# Fitting an antibody to an acidic site on a clostridial phage protein

A methionine lies among aspartates and glutamates on the helical surface of the target, a phage protein from Clostridia. The binder is an antibody Fv, with heavy and light chains each numbered sequentially. All structures and binding outcomes here come from computation, not measurement.

Target: MVPTTKMELRKLVSDTTVDMYEELTPELIRLINETKNNTSLTEAQKQDEILLHMVGYVKSCTNEIIIEVLSEILGLEG

Starting Fv: VH: QITLKESGPTLVKPTQTLTLTCTVSGFDLRRRRIHWIRQPPGKALEWLGVIQKNGKQKYNAAFMSRLTITKDNSKNQVVLTMNNMDPVDTATYYCARPRASRNAFAYWGQGTLVTVSS VL: DIQMTQSPSSLSASVGDRVTITCKASQDIDIEVAWYQQKPGKAPKLLIYDVSTRATGVPDRFSGSGYGTDFTFTISSLQPEDIATYFCQQANSAPATFGQGTKLEIK

Folding the sequences together gives this model.
């Protein structure tokens, strides 16, 4: 439903946020495990790479949330 | 874990109406789009249509005159109805869900073969 | 509708070989291509989306490249379990459209 109040919009954003984080979490876990198992990296390099994976995960989730919320409001289809 | 499963009749006579049900689990049907895609034997996949999160539909123009997709969020069910079946509509019918906001289909039902013959 | 034309229609290769399949879109679809594996009697399995991103659990030997209208799918070292039909899909606009497939056999 297209929201008509700020409260309805907050709920759409909140629900979409939960949804996209749950959908994209397996990818983050895979990337973290790949980094942990990379014998070419020092422990410091692993920590830095995991941080970059986490930043990328948040960026991807944010982009997906924006796309889904705007698609719902504007009636866009893929 | 996300699952989809198609159910319905496997034999249909020409001119009859096909009704298939996709039962989903592991996600909230209020928050995901469900697509219907079919595959005639030995041929390429054909996209039939989608039901959006809000219940609006989009159909492939080639089928839209005889195609209806509905859903019941509380039952986790999406229903495909296709009127006036013909032997050329013999195919395996799938329901599928994209990954995130993409239109790449990461989750598929097992499919059900529907044969249309006298 | 955007047509996806795939080549070759069939391919025979040995274990360990590099396999390449191509797909051409009838119009510019940027990077919105997916690749699927389908074994007889089974639903398609998503391998690659957004041209080059592997789906969860897909081995490293599967890769993709391309942009615009010309796209390539590669198996770097063919394994016996890779016997299947492979096909592309444009994910750019409705209706989603699929290549006719490439049947891959091990000789």

At the start, heavy R31, R32 and R97 pair with the target's D15, D19 and E23, while heavy R102, K53 and K58 pair with its E64, E68 and E77. Each round mutates the template, the best design so far.

## Round 1: heavy A100→R

Heavy A100→R, in CDR-H3, scores below the template. The alanine rests against target E64, and its backbone hydrogen-bonds to target E23. Arginine might seem suited to these acids, but the variant has no reliable pose to explain the loss.

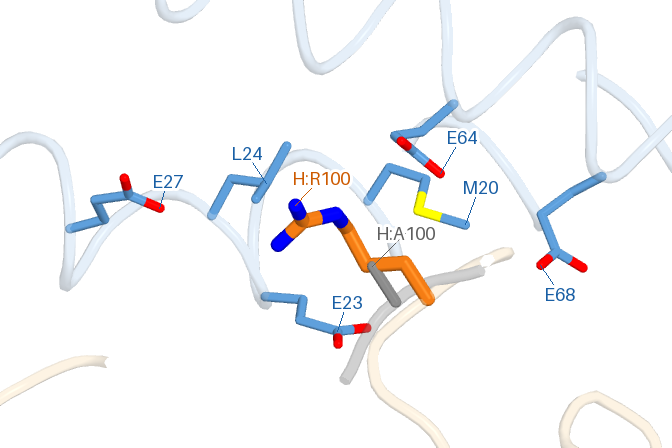
Heavy A100→R, with the old side chain gray, the new one orange, and target residues including E23 and E64 blue. Dashes in these pictures mark polar contacts in a single prediction; the text follows the consensus of the predictions, so the two can differ.

## Round 2: heavy S101→R

Next door, heavy S101→R scores level with the template and is dropped. A salt bridge replaces serine's hydrogen bonds to target E64. The pose shifts, and heavy R99 takes over from heavy R97 at target E23, suggesting that gains and losses cancel.

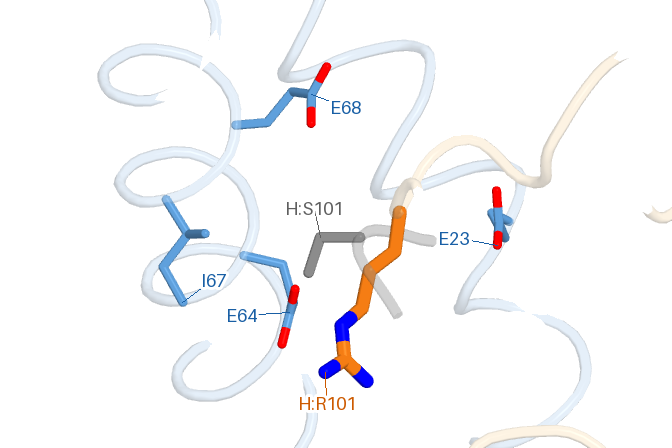
Heavy S101→R beside target E64, I67 and E68.

## Round 3: heavy Q52→G + A100→L + S101→T + N103→Y

Heavy Q52→G + A100→L + S101→T + N103→Y scores about even, so the template stays. Leucine lies against target E23, L24 and E64, and threonine keeps a hydrogen bond to E64. Tyrosine meets target G78 without asparagine's hydrogen bond, and backbone bonds from heavy 100 and 101 disappear, perhaps offsetting the added packing.

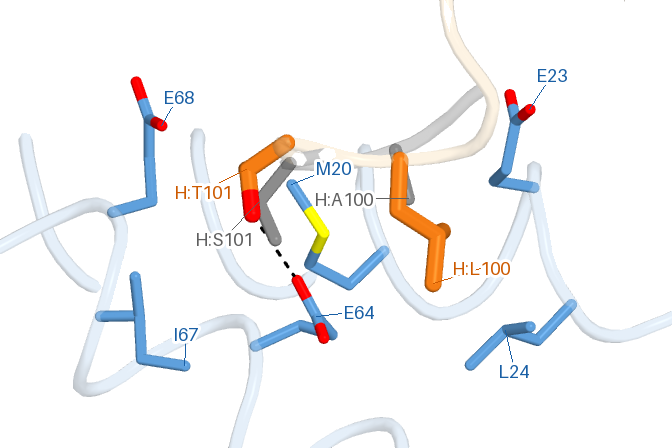
Heavy A100→L + S101→T among target M20, E23, L24 and E64.

## Round 4: heavy Q52→K + S101→H + N103→H + light T56→K

Together, heavy Q52→K + S101→H + N103→H + light T56→K score below the template. The histidines replace small hydrogen-bonding partners of target E64 and G78, while the lysines replace residues that only graze the target. The rings may fit poorly, but no dependable pose confirms this.

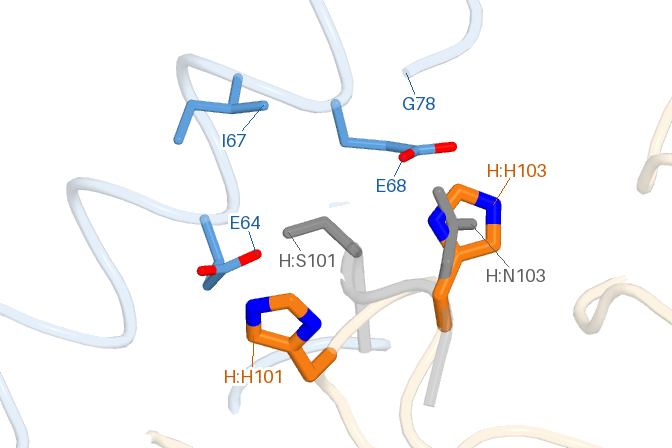
Heavy S101→H + N103→H near target E64, E68 and G78.

## Round 5: heavy R31→K + light S93→Y

Heavy R31→K + light S93→Y scores on a par with the template and is not kept. In CDR-H1, lysine still touches target D19 but loses arginine's salt bridge to D15. The tyrosine finds no lasting partner. A new hydrogen bond from light T56 to target E27 may compensate.

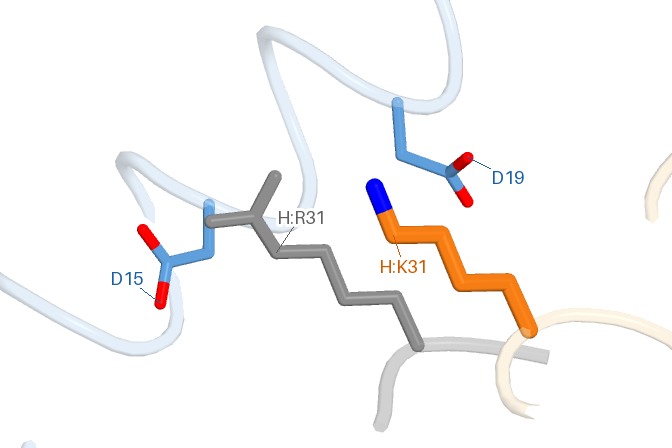
Heavy R31→K beside target D15 and D19.

## Round 6: heavy Q52→N + K58→N

In CDR-H2, heavy Q52→N + K58→N scores about the same as the template, which stays. Neutral asparagine cannot reproduce lysine's salt bridge to target E77, so that bridge may be dispensable here, although the variant's pose is uncertain.

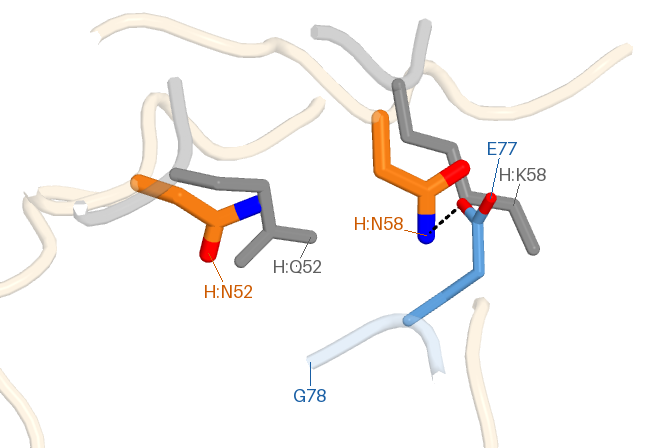
Heavy Q52→N + K58→N near target E77 and G78.

## Round 7: heavy A100→L

On its own, heavy A100→L scores above the template and is carried forward. Alanine's backbone bond to target E23 gives way to packing across E23, L24 and E64, and light T56 gains a hydrogen bond to target E27. Leucine probably suits L24 and the carbon stems of the glutamates. Set beside round 1, this suggests that a position surrounded by acids can still prefer a nonpolar side chain.

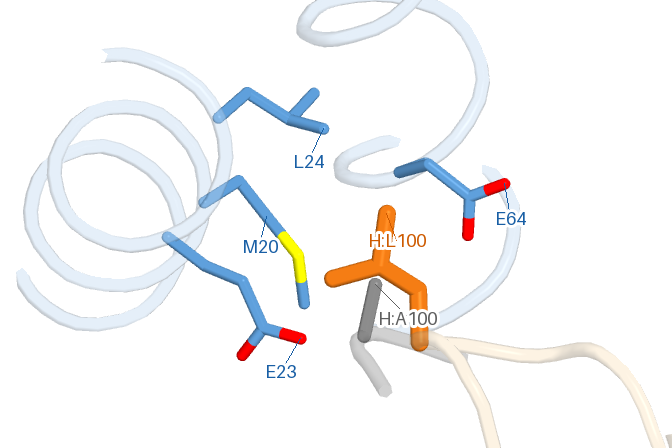
Heavy A100→L among target M20, E23, L24 and E64.

## Round 8: heavy R33→Y + R97→F + R99→K + light T56→S

Heavy R33→Y + R97→F + R99→K + light T56→S scores far below the new template. Beforehand, heavy R97 pairs with target E23, and both heavy R99 and light T56 engage target E27. Lost positive charge is a plausible cause, though no trustworthy pose emerges and no single mutation can be blamed.

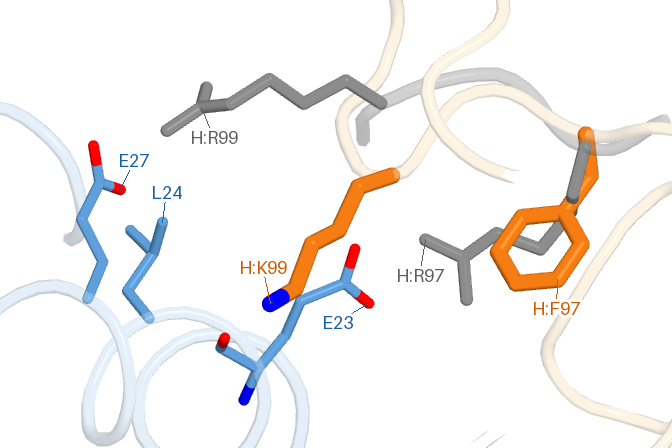
Heavy R97→F + R99→K, laid onto the template's pose, near target E23, L24 and E27.

## Round 9: heavy R32→Y + R97→K + R102→T + Y107→H

With heavy R32→Y + R97→K + R102→T + Y107→H, the design scores below the template. The original arginines form salt bridges to target D19, E23 and E64, and of their replacements only lysine is charged. The new contacts are unresolved, but poorer charge matching would fit the result.

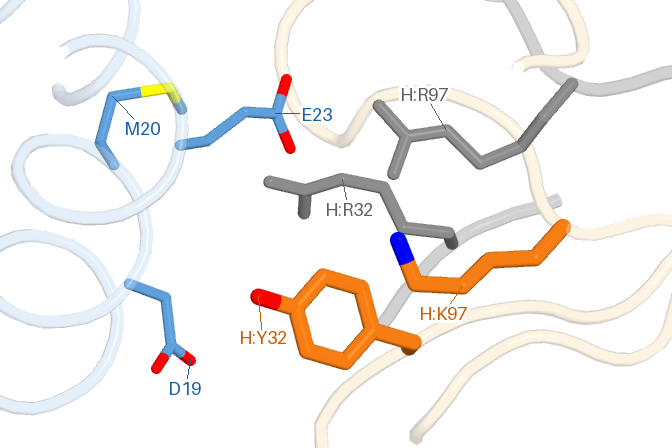
Heavy R32→Y + R97→K beside target D19, M20 and E23.

## Round 10: heavy N103→L + light T56→W

The pair heavy N103→L + light T56→W scores below the template. Here the asparagine only brushes target G78, whereas the CDR-L2 threonine hydrogen-bonds to target E27 and lies against target R30. Hydrophobic replacements may suit these polar edges poorly, though the variant cannot be placed reliably.

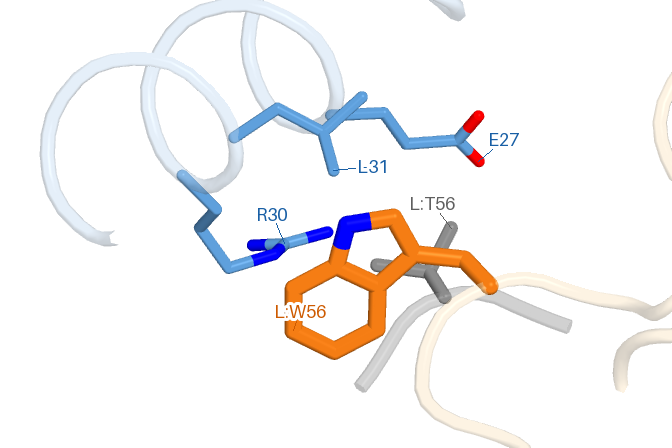
Light T56→W near target E27, R30 and L31.

## Round 11: heavy K53→R + S101→T

Heavy K53→R + S101→T scores far above the template, and both mutations are kept. In CDR-H2, lysine pairs with target E68 and E72; arginine keeps the E72 bridge, packs against that residue and hydrogen-bonds to target T16. Threonine trades serine's hydrogen bonds for packing against target M20 and E64.

The pose shifts too: heavy R31 gains a bridge to target D15, while heavy R32 and R97 lose theirs to target D19 and E23, respectively. Arginine's broad charged tip and threonine's extra methyl may both help, but their shares cannot be separated.

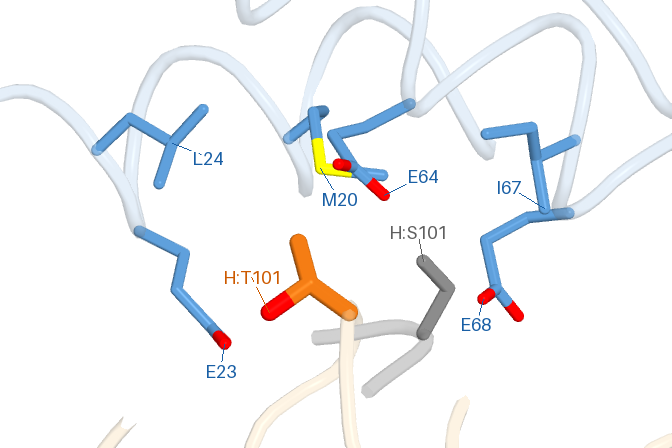
Heavy S101→T among target M20, E64, I67 and E68.

## Round 12: heavy R31→W + R32→E + V50→H + L100→Y

Heavy R31→W + R32→E + V50→H + L100→Y scores far below the template. It removes the CDR-H1 arginines that pair with target D15, D19 and E23, along with the leucine now resting on target M20. The added glutamate would be expected to repel those acids, but there is no credible pose in which to check.

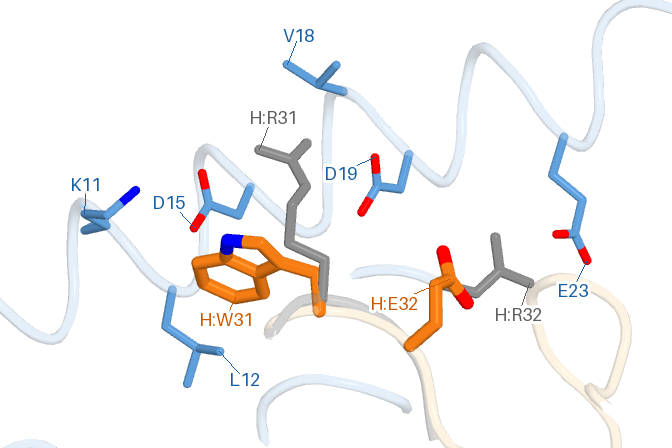
Heavy R31→W + R32→E, laid onto the template's pose, near target D15, D19 and E23.

## Round 13: heavy R32→K + R53→Q + K56→R + light T56→I

Combining heavy R32→K + R53→Q + K56→R + light T56→I gives a design that scores far below the template. Lysine preserves the bridge to target E23, and position 56 of either chain makes little contact. Glutamine hydrogen-bonds to target E68 but gives up arginine's hold on T16 and E72. That loss may contribute, as may heavy R99 leaving target E23.

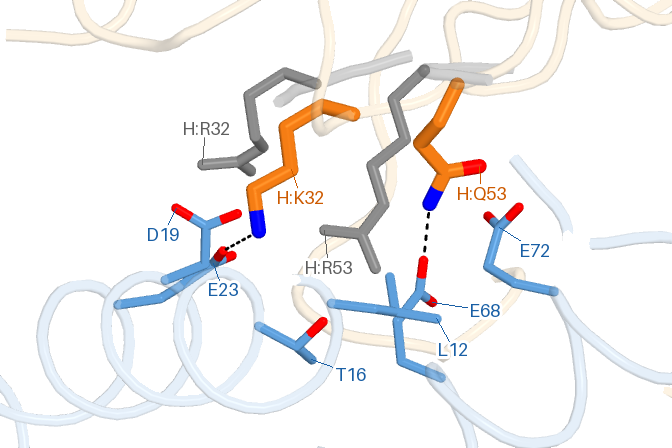
Heavy R32→K + R53→Q with target T16, E23, E68 and E72.

## Round 14: heavy R30→A + Q52→G + R99→Y + A104→T

Heavy R30→A + Q52→G + R99→Y + A104→T scores above the template and replaces it. Tyrosine lies against target E23 without arginine's salt bridge, glycine forfeits a hydrogen bond to target E77, and heavy 30 and 104 make no stable contact before or after. The benefit may therefore be indirect: in a shifted pose, heavy R33 gains bridges to target E72 and E77, although heavy R53 loses its own to E72.

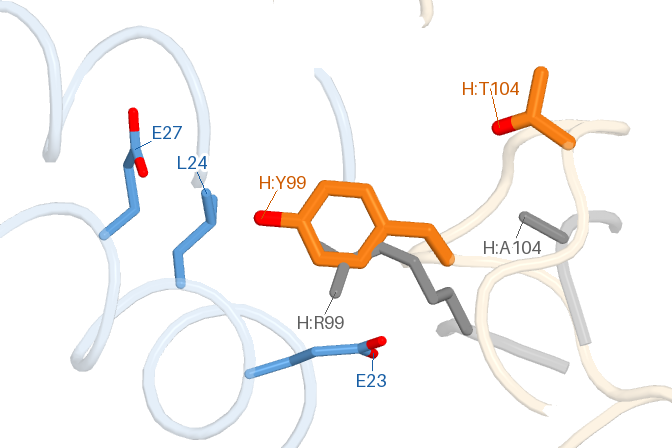
Heavy R99→Y + A104→T with target E23, L24 and E27.

## Round 15: heavy T101→Q + light S93→L

Heavy T101→Q + light S93→L scores far below the template. Threonine now hydrogen-bonds to target E64 through both backbone and side chain. Glutamine keeps the packing against target M20 and E68 but loses E64. This is the likelier cause, since light 93 merely skims target G78 in either form.

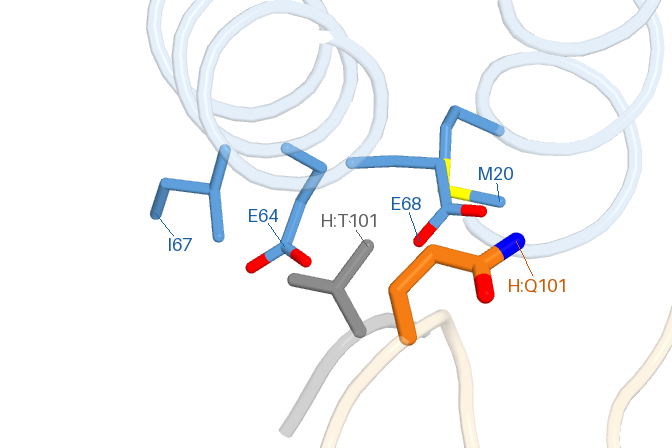
Heavy T101→Q among target M20, E64, I67 and E68.

## Round 16: heavy N103→Y

Alone, heavy N103→Y scores far below the template. Simple packing replaces the hydrogen bond to target G78's backbone, heavy R33 loses its bridges to target E72 and E77, and heavy L100 leaves target M20. The ring apparently disturbs its neighbors. The combination in round 3 tolerates the same mutation, so its cost seems to depend on context.

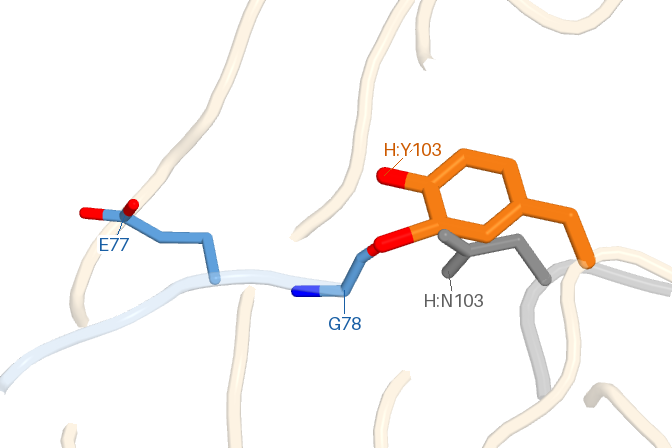
Heavy N103→Y beside target E77 and G78.

## Round 17: heavy T101→Y

The single mutation heavy T101→Y scores far below the template. Tyrosine still meets target M20 and E68 and adds a hydrogen bond to D19, but abandons E64, while heavy N103 loses its bond to target G78. Arginine retains E64 and scores level in round 2, so losing this partner may matter more than bulk alone.

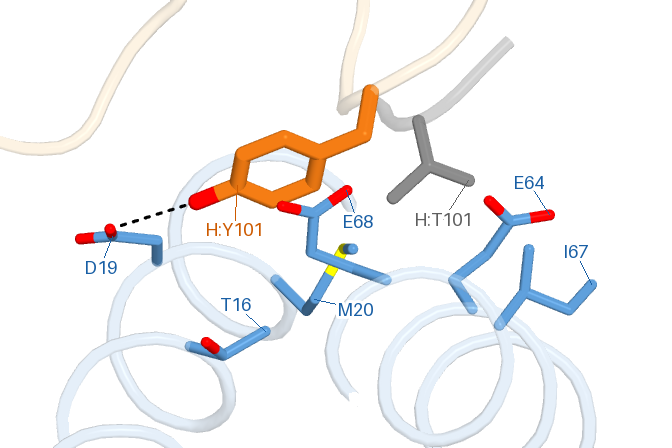
Heavy T101→Y among target D19, M20, E64 and E68.

## What this target wants from a binder

The best design comes from round 14 and carries heavy R30→A + Q52→G + K53→R + R99→Y + A100→L + S101→T + A104→T. It scores far above the start, with moderate confidence in its predicted interface.

Final Fv: VH: QITLKESGPTLVKPTQTLTLTCTVSGFDLARRRIHWIRQPPGKALEWLGVIGRNGKQKYNAAFMSRLTITKDNSKNQVVLTMNNMDPVDTATYYCARPYLTRNTFAYWGQGTLVTVSS VL: DIQMTQSPSSLSASVGDRVTITCKASQDIDIEVAWYQQKPGKAPKLLIYDVSTRATGVPDRFSGSGYGTDFTFTISSLQPEDIATYFCQQANSAPATFGQGTKLEIK

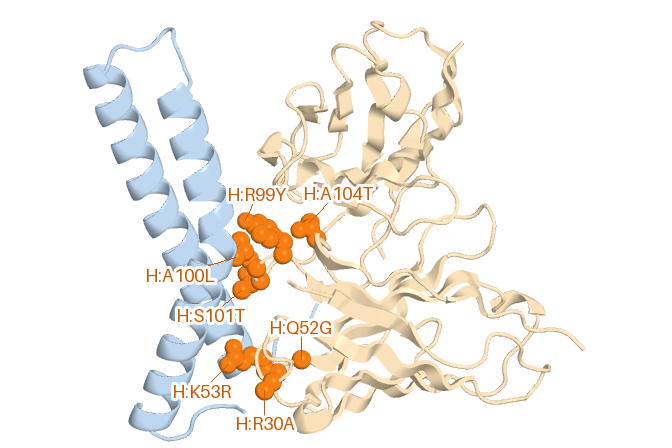
The final complex, with the target pale blue, the binder pale orange, and side chains that differ from the start as orange spheres.

The predictions favor positive charge around a snugly packed CDR-H3. Arginines at heavy 31, 32 and 97 cover target D15, D19 and E23, while those at heavy 33, 53 and 102 cover target E64, E68, E72 and E77. Between these acidic stretches, the preferred side chains are a nonpolar leucine at heavy 100, against target M20 and L24, and a compact threonine at heavy 101, hydrogen-bonded to target E64. At the edge, asparagine at heavy 103 holds the backbone of target G78.

The predictions disfavor arginine at heavy 100, replacements at heavy 101 that lose E64, and tyrosine at heavy 103 in the final setting. Combinations that strip several salt-bridging arginines also fare poorly, though the worth of each arginine alone remains uncertain.